Engineer: Which surface does this minibinder cover? The target is a carrier domain-containing protein from an unclassified Aureimonas.

Target: MSHPQCDVVLAQVLHAVADVLNVPKTEIGIDTRAADLEAWDSFGHVRIVLALEQLFAVELSMAEIEAADSIAGLVSVIEAAGRRAEARPDQ

Starting binder: MKYSKERARRILRLAKRLLKRNAKAGMKESARLFKEQLTSQAEEGALDLVDEMMEEIFEVVDEIDEAHRKAAKKKNNN

The two are predicted to dock like this:
Amino acid sequence: MSHPQCDVVLAQVLHAVADVLNVPKTEIGIDTRAADLEAWDSFGHVRIVLALEQLFAVELSMAEIEAADSIAGLVSVIEAAGRRAEARPDQ
Amino acid sequence: MKYSKERARRILRLAKRLLKRNAKAGMKESARLFKEQLTSQAEEGALDLVDEMMEEIFEVVDEIDEAHRKAAKKKNNN
């Protein structure tokens, strides 16, 4: 059990993407890119981002949203946004 | 959970920007489905905003499709 917080974030991101895009969780993993899934188009991406922002109580920048083109990318930007929220807890 | 007017504006701004950056043709049906989903998830006070901004998004979809048709037509003119 090396990184339980990272495992929780990954699991939550995978669930949100699968739910928003209506794809089975067995078809996606940490290495899945937006280009691998037709359902992960511009509208799908926005819906994923909104769901994650709400779930994690964070706000992603436009640059982060545009750069996060994979499950791993989404995890990375969510973790970075979480660190910013901890630095300013009463925004 | 229902989207407030502010959240609806954010999602629509982001959708429009990503649509323009990706510039993918054939997005009209995806946009219609997106509008249906957003309309069902938005608070009643946000529905006029959704309608207005989705009209802007459909215009962008049409512009992208026209640009792709012009590019295809230019390749065929010899």

Analyst: A mostly helical face, where the target's hydrophobic F43, V46, L50, M62 and I65 lie among polar S42, basic R47 and acidic D41, E53, E59 and E66. All structures and outcomes here are computed, not measured. Each mutant is built on and compared with the template, the best design so far.

Engineer: Is R7V with R21E stronger, weaker or unchanged?

Analyst: About unchanged in predicted binding, so the template stays. These helix 1 arginines give up salt bridges to target E53 and E66, and the new glutamate sits near E66's like charge. Both bridges appear dispensable here.

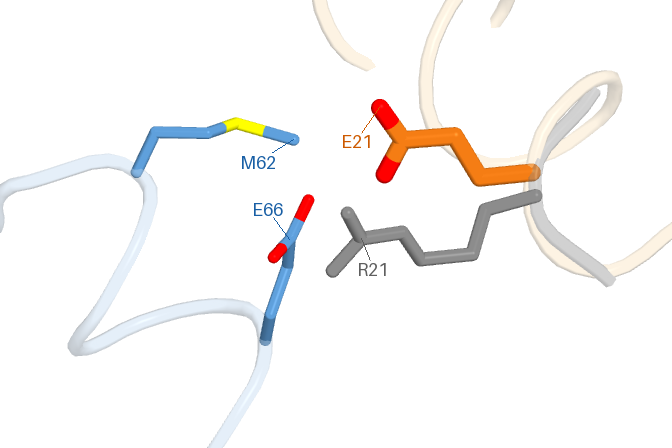
R21E beside target M62 and E66, with the old side chain gray, the new one orange and target residues blue. In every panel, a dashed line is a polar contact in that particular model; some don't hold up in repeat predictions, and the text doesn't count them.

Engineer: Should I11V with S30D be avoided?

Analyst: Yes, predicted binding drops. In helix 1, the shorter valine keeps target L50 but loses V46. In helix 2, aspartate replaces a hydrogen bond to target D41 with a probably repulsive like charge. Either could contribute.

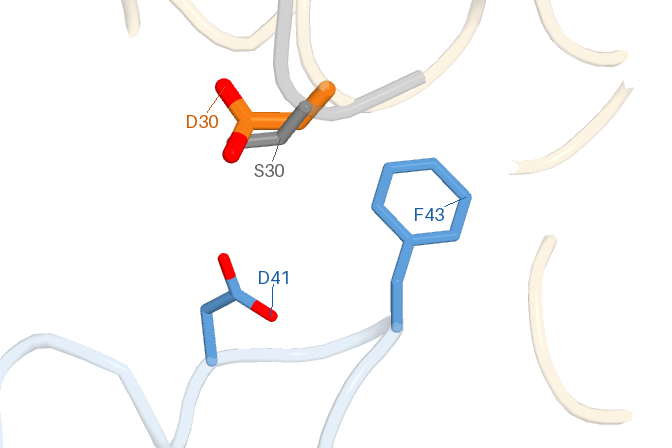
S30D beside target D41 and F43.

Engineer: Would ordering I57K give me a better binder?

Analyst: No, a far worse one is predicted, with no reliable bound arrangement. Binder I57 reaches from helix 3 to target F43, and a charged lysine probably suits that aromatic ring poorly.

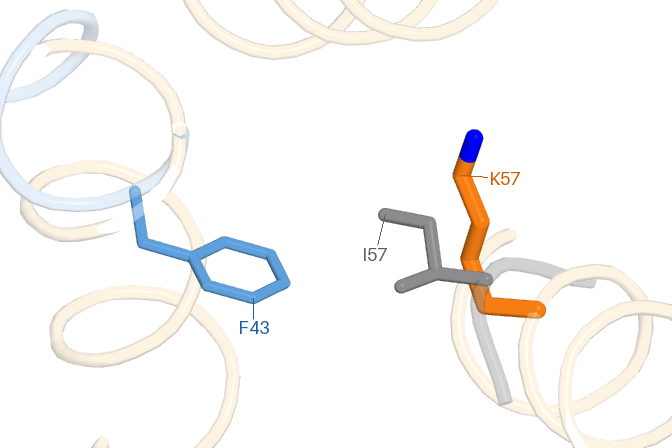
I57K overlaid on the template's pose, near target F43.

Engineer: Is L14M with L19R beneficial, detrimental or neutral?

Analyst: Strongly detrimental in the prediction, which finds no convincing complex. In helix 1, L14 normally nestles against target V46, M62 and I65, and L19 against F43. Charge beside that ring may hurt, but so may methionine's different shape.

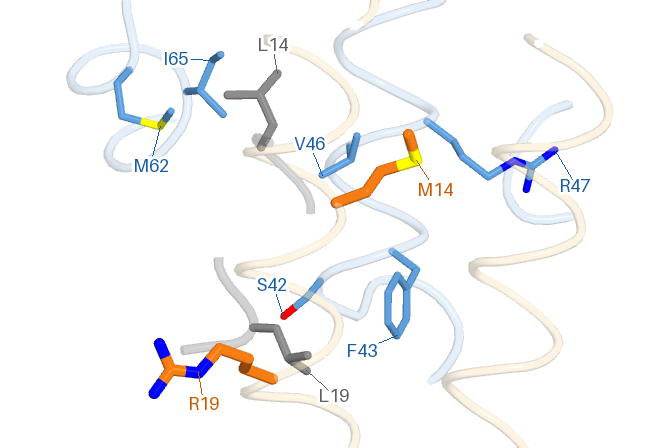
L14M and L19R on the template's pose, with target F43, V46, M62 and I65.

Engineer: Where does I11V with R17Q fall: stronger, weaker or no change?

Analyst: Essentially no predicted change, and neither is kept. Valine holds target V46 and L50 this time. Glutamine, in helix 1, keeps target M62 but loses the E66 salt bridge, and binder R7 loses its bridge too. This casts suspicion on S30D earlier, without isolating it.

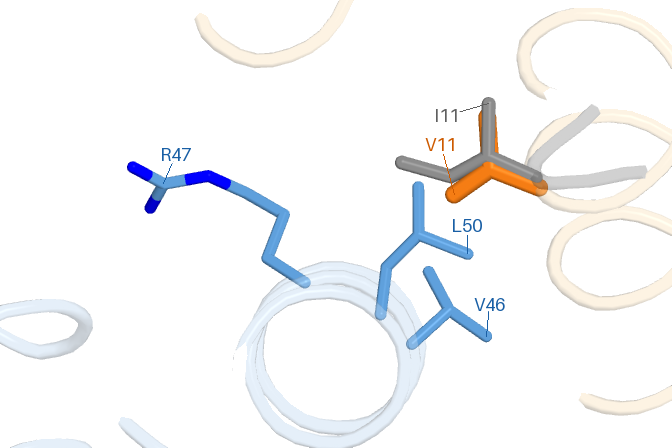
I11V beside target V46, R47 and L50.

Engineer: Should I steer clear of R7W with S30N?

Analyst: Yes, modelled binding falls sharply. Tryptophan trades the salt bridge for packing against target L50 and E53. Asparagine still bonds to target D41 but leaves F43, and binder N22 loses its hydrogen bond to target S42. The two substitutions' effects cannot be separated.

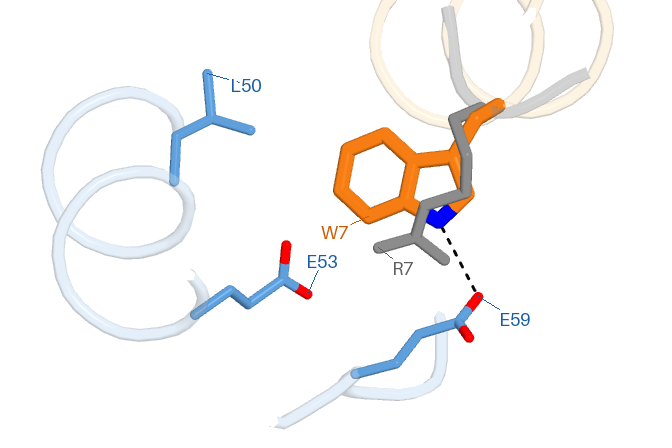
R7W near target L50, E53 and E59, with the old binder laid onto the new pose.

Engineer: Would F34S improve on what I have?

Analyst: No, it is expected to bind far worse, and its placement is uncertain. Binder F34, in helix 2, lies against target F43 and R47. Small, polar serine presumably cannot replace that broad surface.

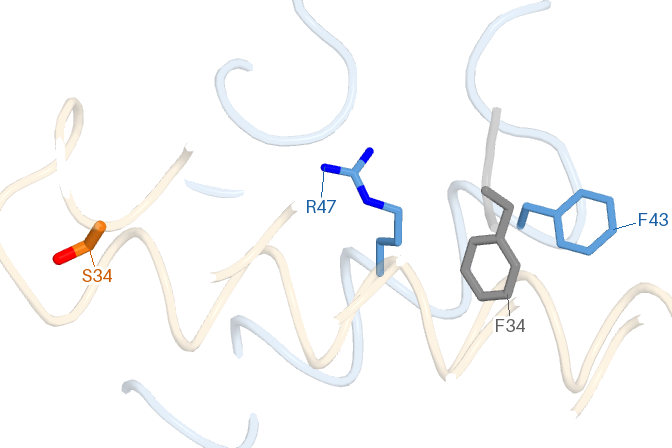
F34S overlaid on the template's pose, near target F43 and R47.

Engineer: Choose a label for A23G with M27E: beneficial, detrimental or neutral.

Analyst: Beneficial by prediction, so both loop substitutions enter the template. Glycine grazes target S42, where alanine had no steady contact. Glutamate gives up methionine's contact with target F43 but hydrogen-bonds to S42's backbone and side chain. Binder L19 and V61 gain packing, while Y3, R21 and N22 lose contacts. The gains apparently outweigh even glutamate's closeness to target D41, though neither substitution earns the credit alone.

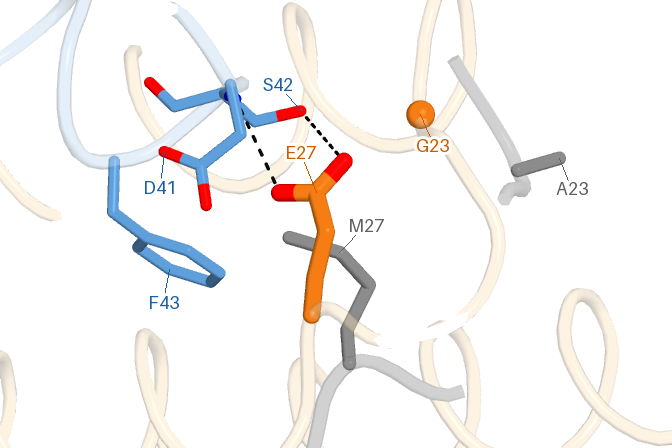
M27E and A23G beside target D41, S42 and F43.

Engineer: Does A15Y with S30A bind more strongly, more weakly or the same?

Analyst: Far more weakly, as modelled. Tyrosine in helix 1 spreads from target F43 onto S42 and V46, while binder L19 loses F43 and binder E27 loses its S42 bonds, which suggests crowding. S30A also removes the hydrogen bond to target D41.

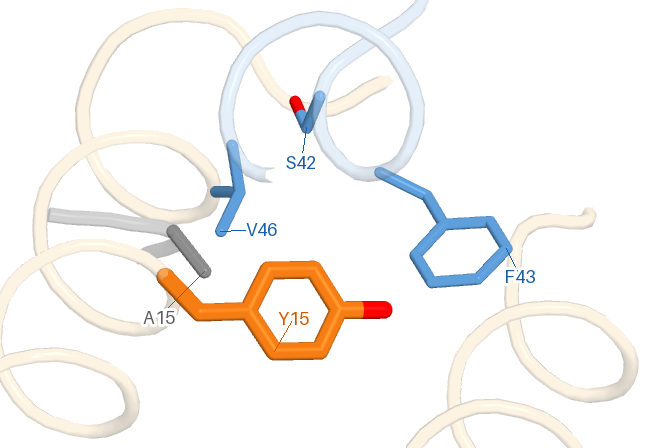
A15Y beside target S42, F43 and V46.

Engineer: Is N22L with E27K one to avoid?

Analyst: Yes, predicted binding drops steeply. Binder position 22, in helix 1, only brushes target S42 either way. Lysine forfeits glutamate's bonds to S42 and merely skims target E38, D41 and F43, so the opposite charge buys no salt bridge.

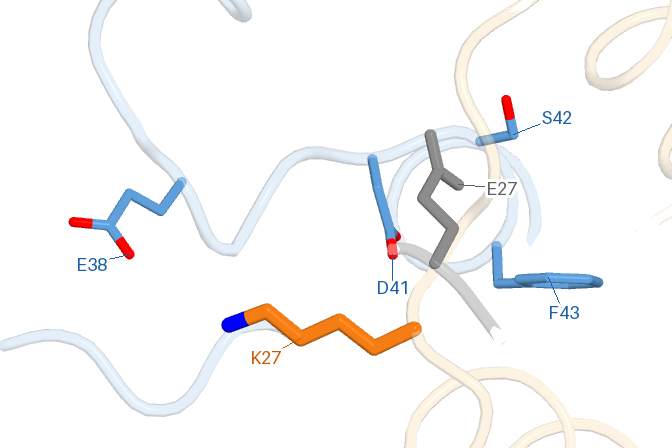
E27K beside target E38, D41, S42 and F43.

Engineer: Would ordering R17H with F34V get me a better binder?

Analyst: No, a worse one is predicted. Histidine swaps the salt bridge to target E66 for a hydrogen bond and leaves M62. Valine still touches target F43 and V46 and adds R47, though it offers less surface. Binder Y3 gains contacts, but R10 loses its bridges to target E53 and E59.

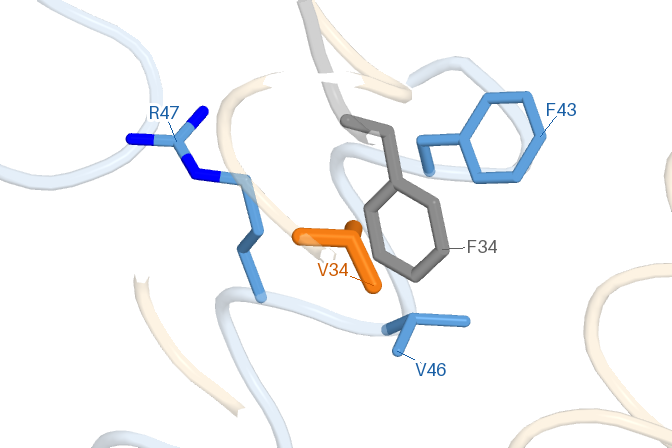
F34V beside target F43, V46 and R47.

Engineer: Which label fits Q41L: beneficial, detrimental or neutral?

Analyst: Severely detrimental, as computed. Neither side chain at this helix 2 position makes steady contact with the target, so the contacts do not explain it.

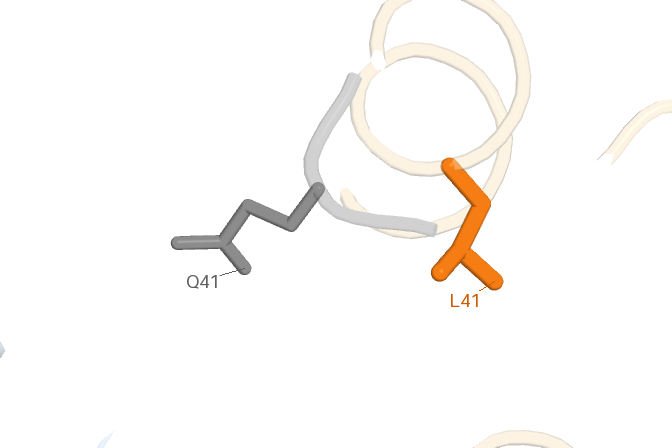
Q41L, with the old binder laid onto the new pose and no target residue close enough to draw.

Engineer: Sort R10Q: stronger, weaker or no change?

Analyst: Stronger in the prediction, and it joins the template. This helix 1 arginine bridges target E53 and E59 and bonds to L60's backbone, whereas glutamine rests on target M62. Binder R7 holds all three of the former partners in this mutant, and Y3 gains target L50 and E53, although binder L14, R17 and L18 each shed some packing. One arginine may fit this acidic patch better than two.

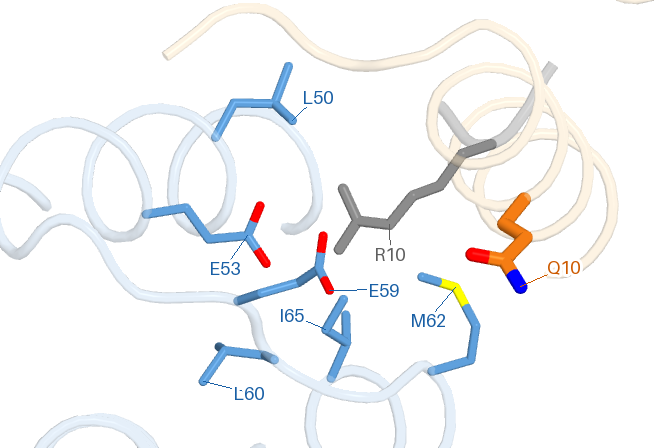
R10Q beside target E53, E59, L60 and M62.

Engineer: Should L38E be avoided?

Analyst: Yes, expected binding falls greatly, and no dependable complex emerges. Binder L38, in helix 2, covers target L50, where burying a carboxylate is probably costly.

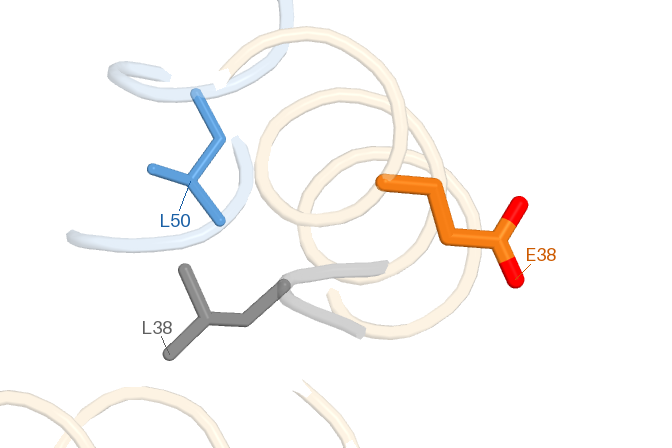
L38E overlaid on the template's pose, near target L50.

Engineer: Would R7Q with L38R be a better one to order?

Analyst: No, it is predicted to be far worse, with no settled placement. Glutamine cannot form arginine's salt bridges to target E53 and E59, and L38R puts charge beside target L50. Either could be responsible.

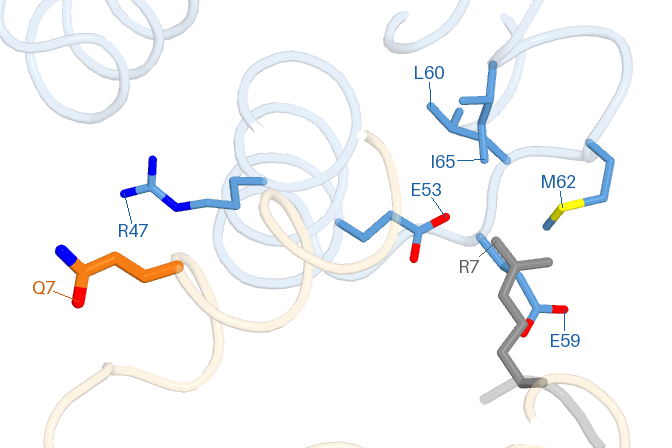
R7Q overlaid on the template's pose, near target E53, E59 and L60.

Engineer: Is R7N beneficial, detrimental or neutral?

Analyst: Highly detrimental to modelled binding. Short, neutral asparagine loses target E53, E59 and L60, and binder Q10 leaves target M62, though binder E27 regains a bond to target S42. The earlier tolerance of R7V may reflect binder R10 still serving that patch.

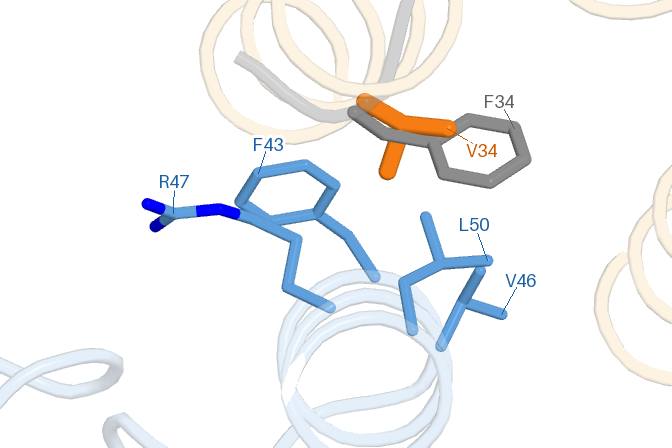
F34V beside target F43, V46, R47 and L50.

Engineer: And A15Y with F34V: beneficial, detrimental or neutral?

Analyst: Highly detrimental in the prediction. Tyrosine presses on target S42, F43 and V46, binder L19 and E27 lose F43, and valine falls short of target L50. Binder R7 also loses its bridge to target E59. Crowding and lost coverage are both plausible.

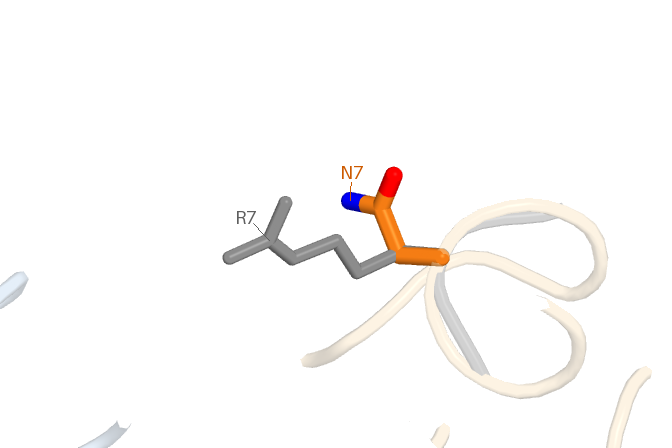
R7N, with the old binder laid onto the new pose and no target residue close enough to draw.

Engineer: Should R7W on its own be avoided?

Analyst: Yes, predicted binding drops sharply. Tryptophan lies against target L50, E53 and M62, and binder I11 shifts from L50 to target V46 and M62. That packing apparently cannot replace arginine's salt bridges and backbone hydrogen bond.

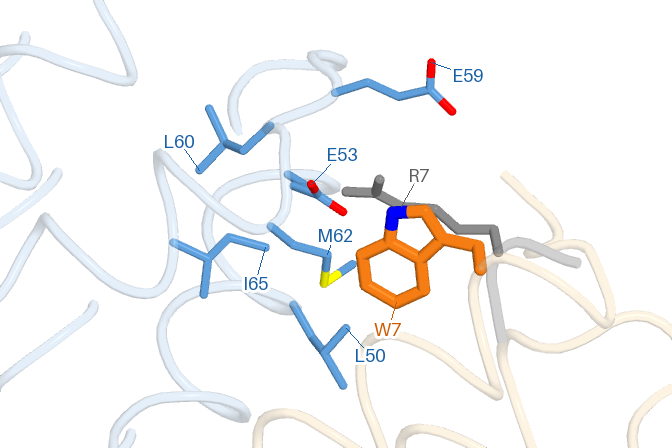
R7W beside target L50, E53, E59, L60 and M62.

Engineer: Which design comes out best?

Analyst: The one carrying R10Q, A23G and M27E. It is predicted to bind far better than the start, with a confidently modelled interface.

Final binder: MKYSKERARQILRLAKRLLKRNGKAGEKESARLFKEQLTSQAEEGALDLVDEMMEEIFEVVDEIDEAHRKAAKKKNNN

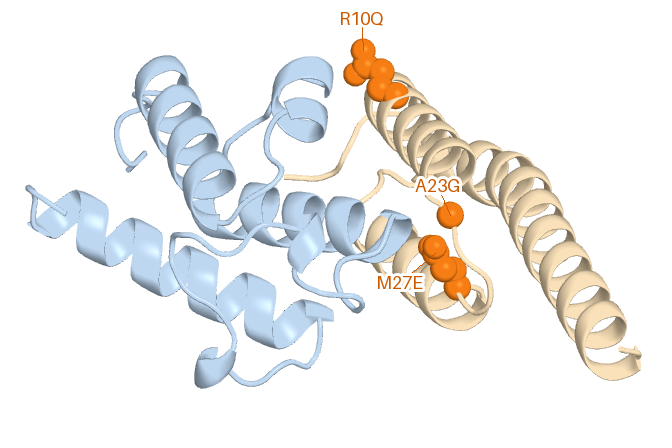
The final complex, with the target pale blue, the binder pale orange and the side chains that differ from the start as orange spheres.

Engineer: So what does this target want from a binder?

Analyst: The predictions favor hydrophobic cover for its hydrophobic residues: binder L19, I57 and a large aromatic F34 around target F43, binder I11 and L38 on target L50, and binder L14 against target M62 and I65. Binder position 15 seems best kept small.

Around that core, they favor arginine at binder position 7 for target E53 and E59, with neutral glutamine at 10. Binder S30 suits target D41, and the binder loop does better with G23 and E27 together. Binder Q41, which bonds to target L50's backbone in the final model, is preferred to leucine.

They disfavor charge at binder positions 38 and 57, shrinking F34, and replacing R7 once R10 is gone. Adding positive charge simply because the target is acidic finds no support: a charged side chain seems to help only where it reaches a partner.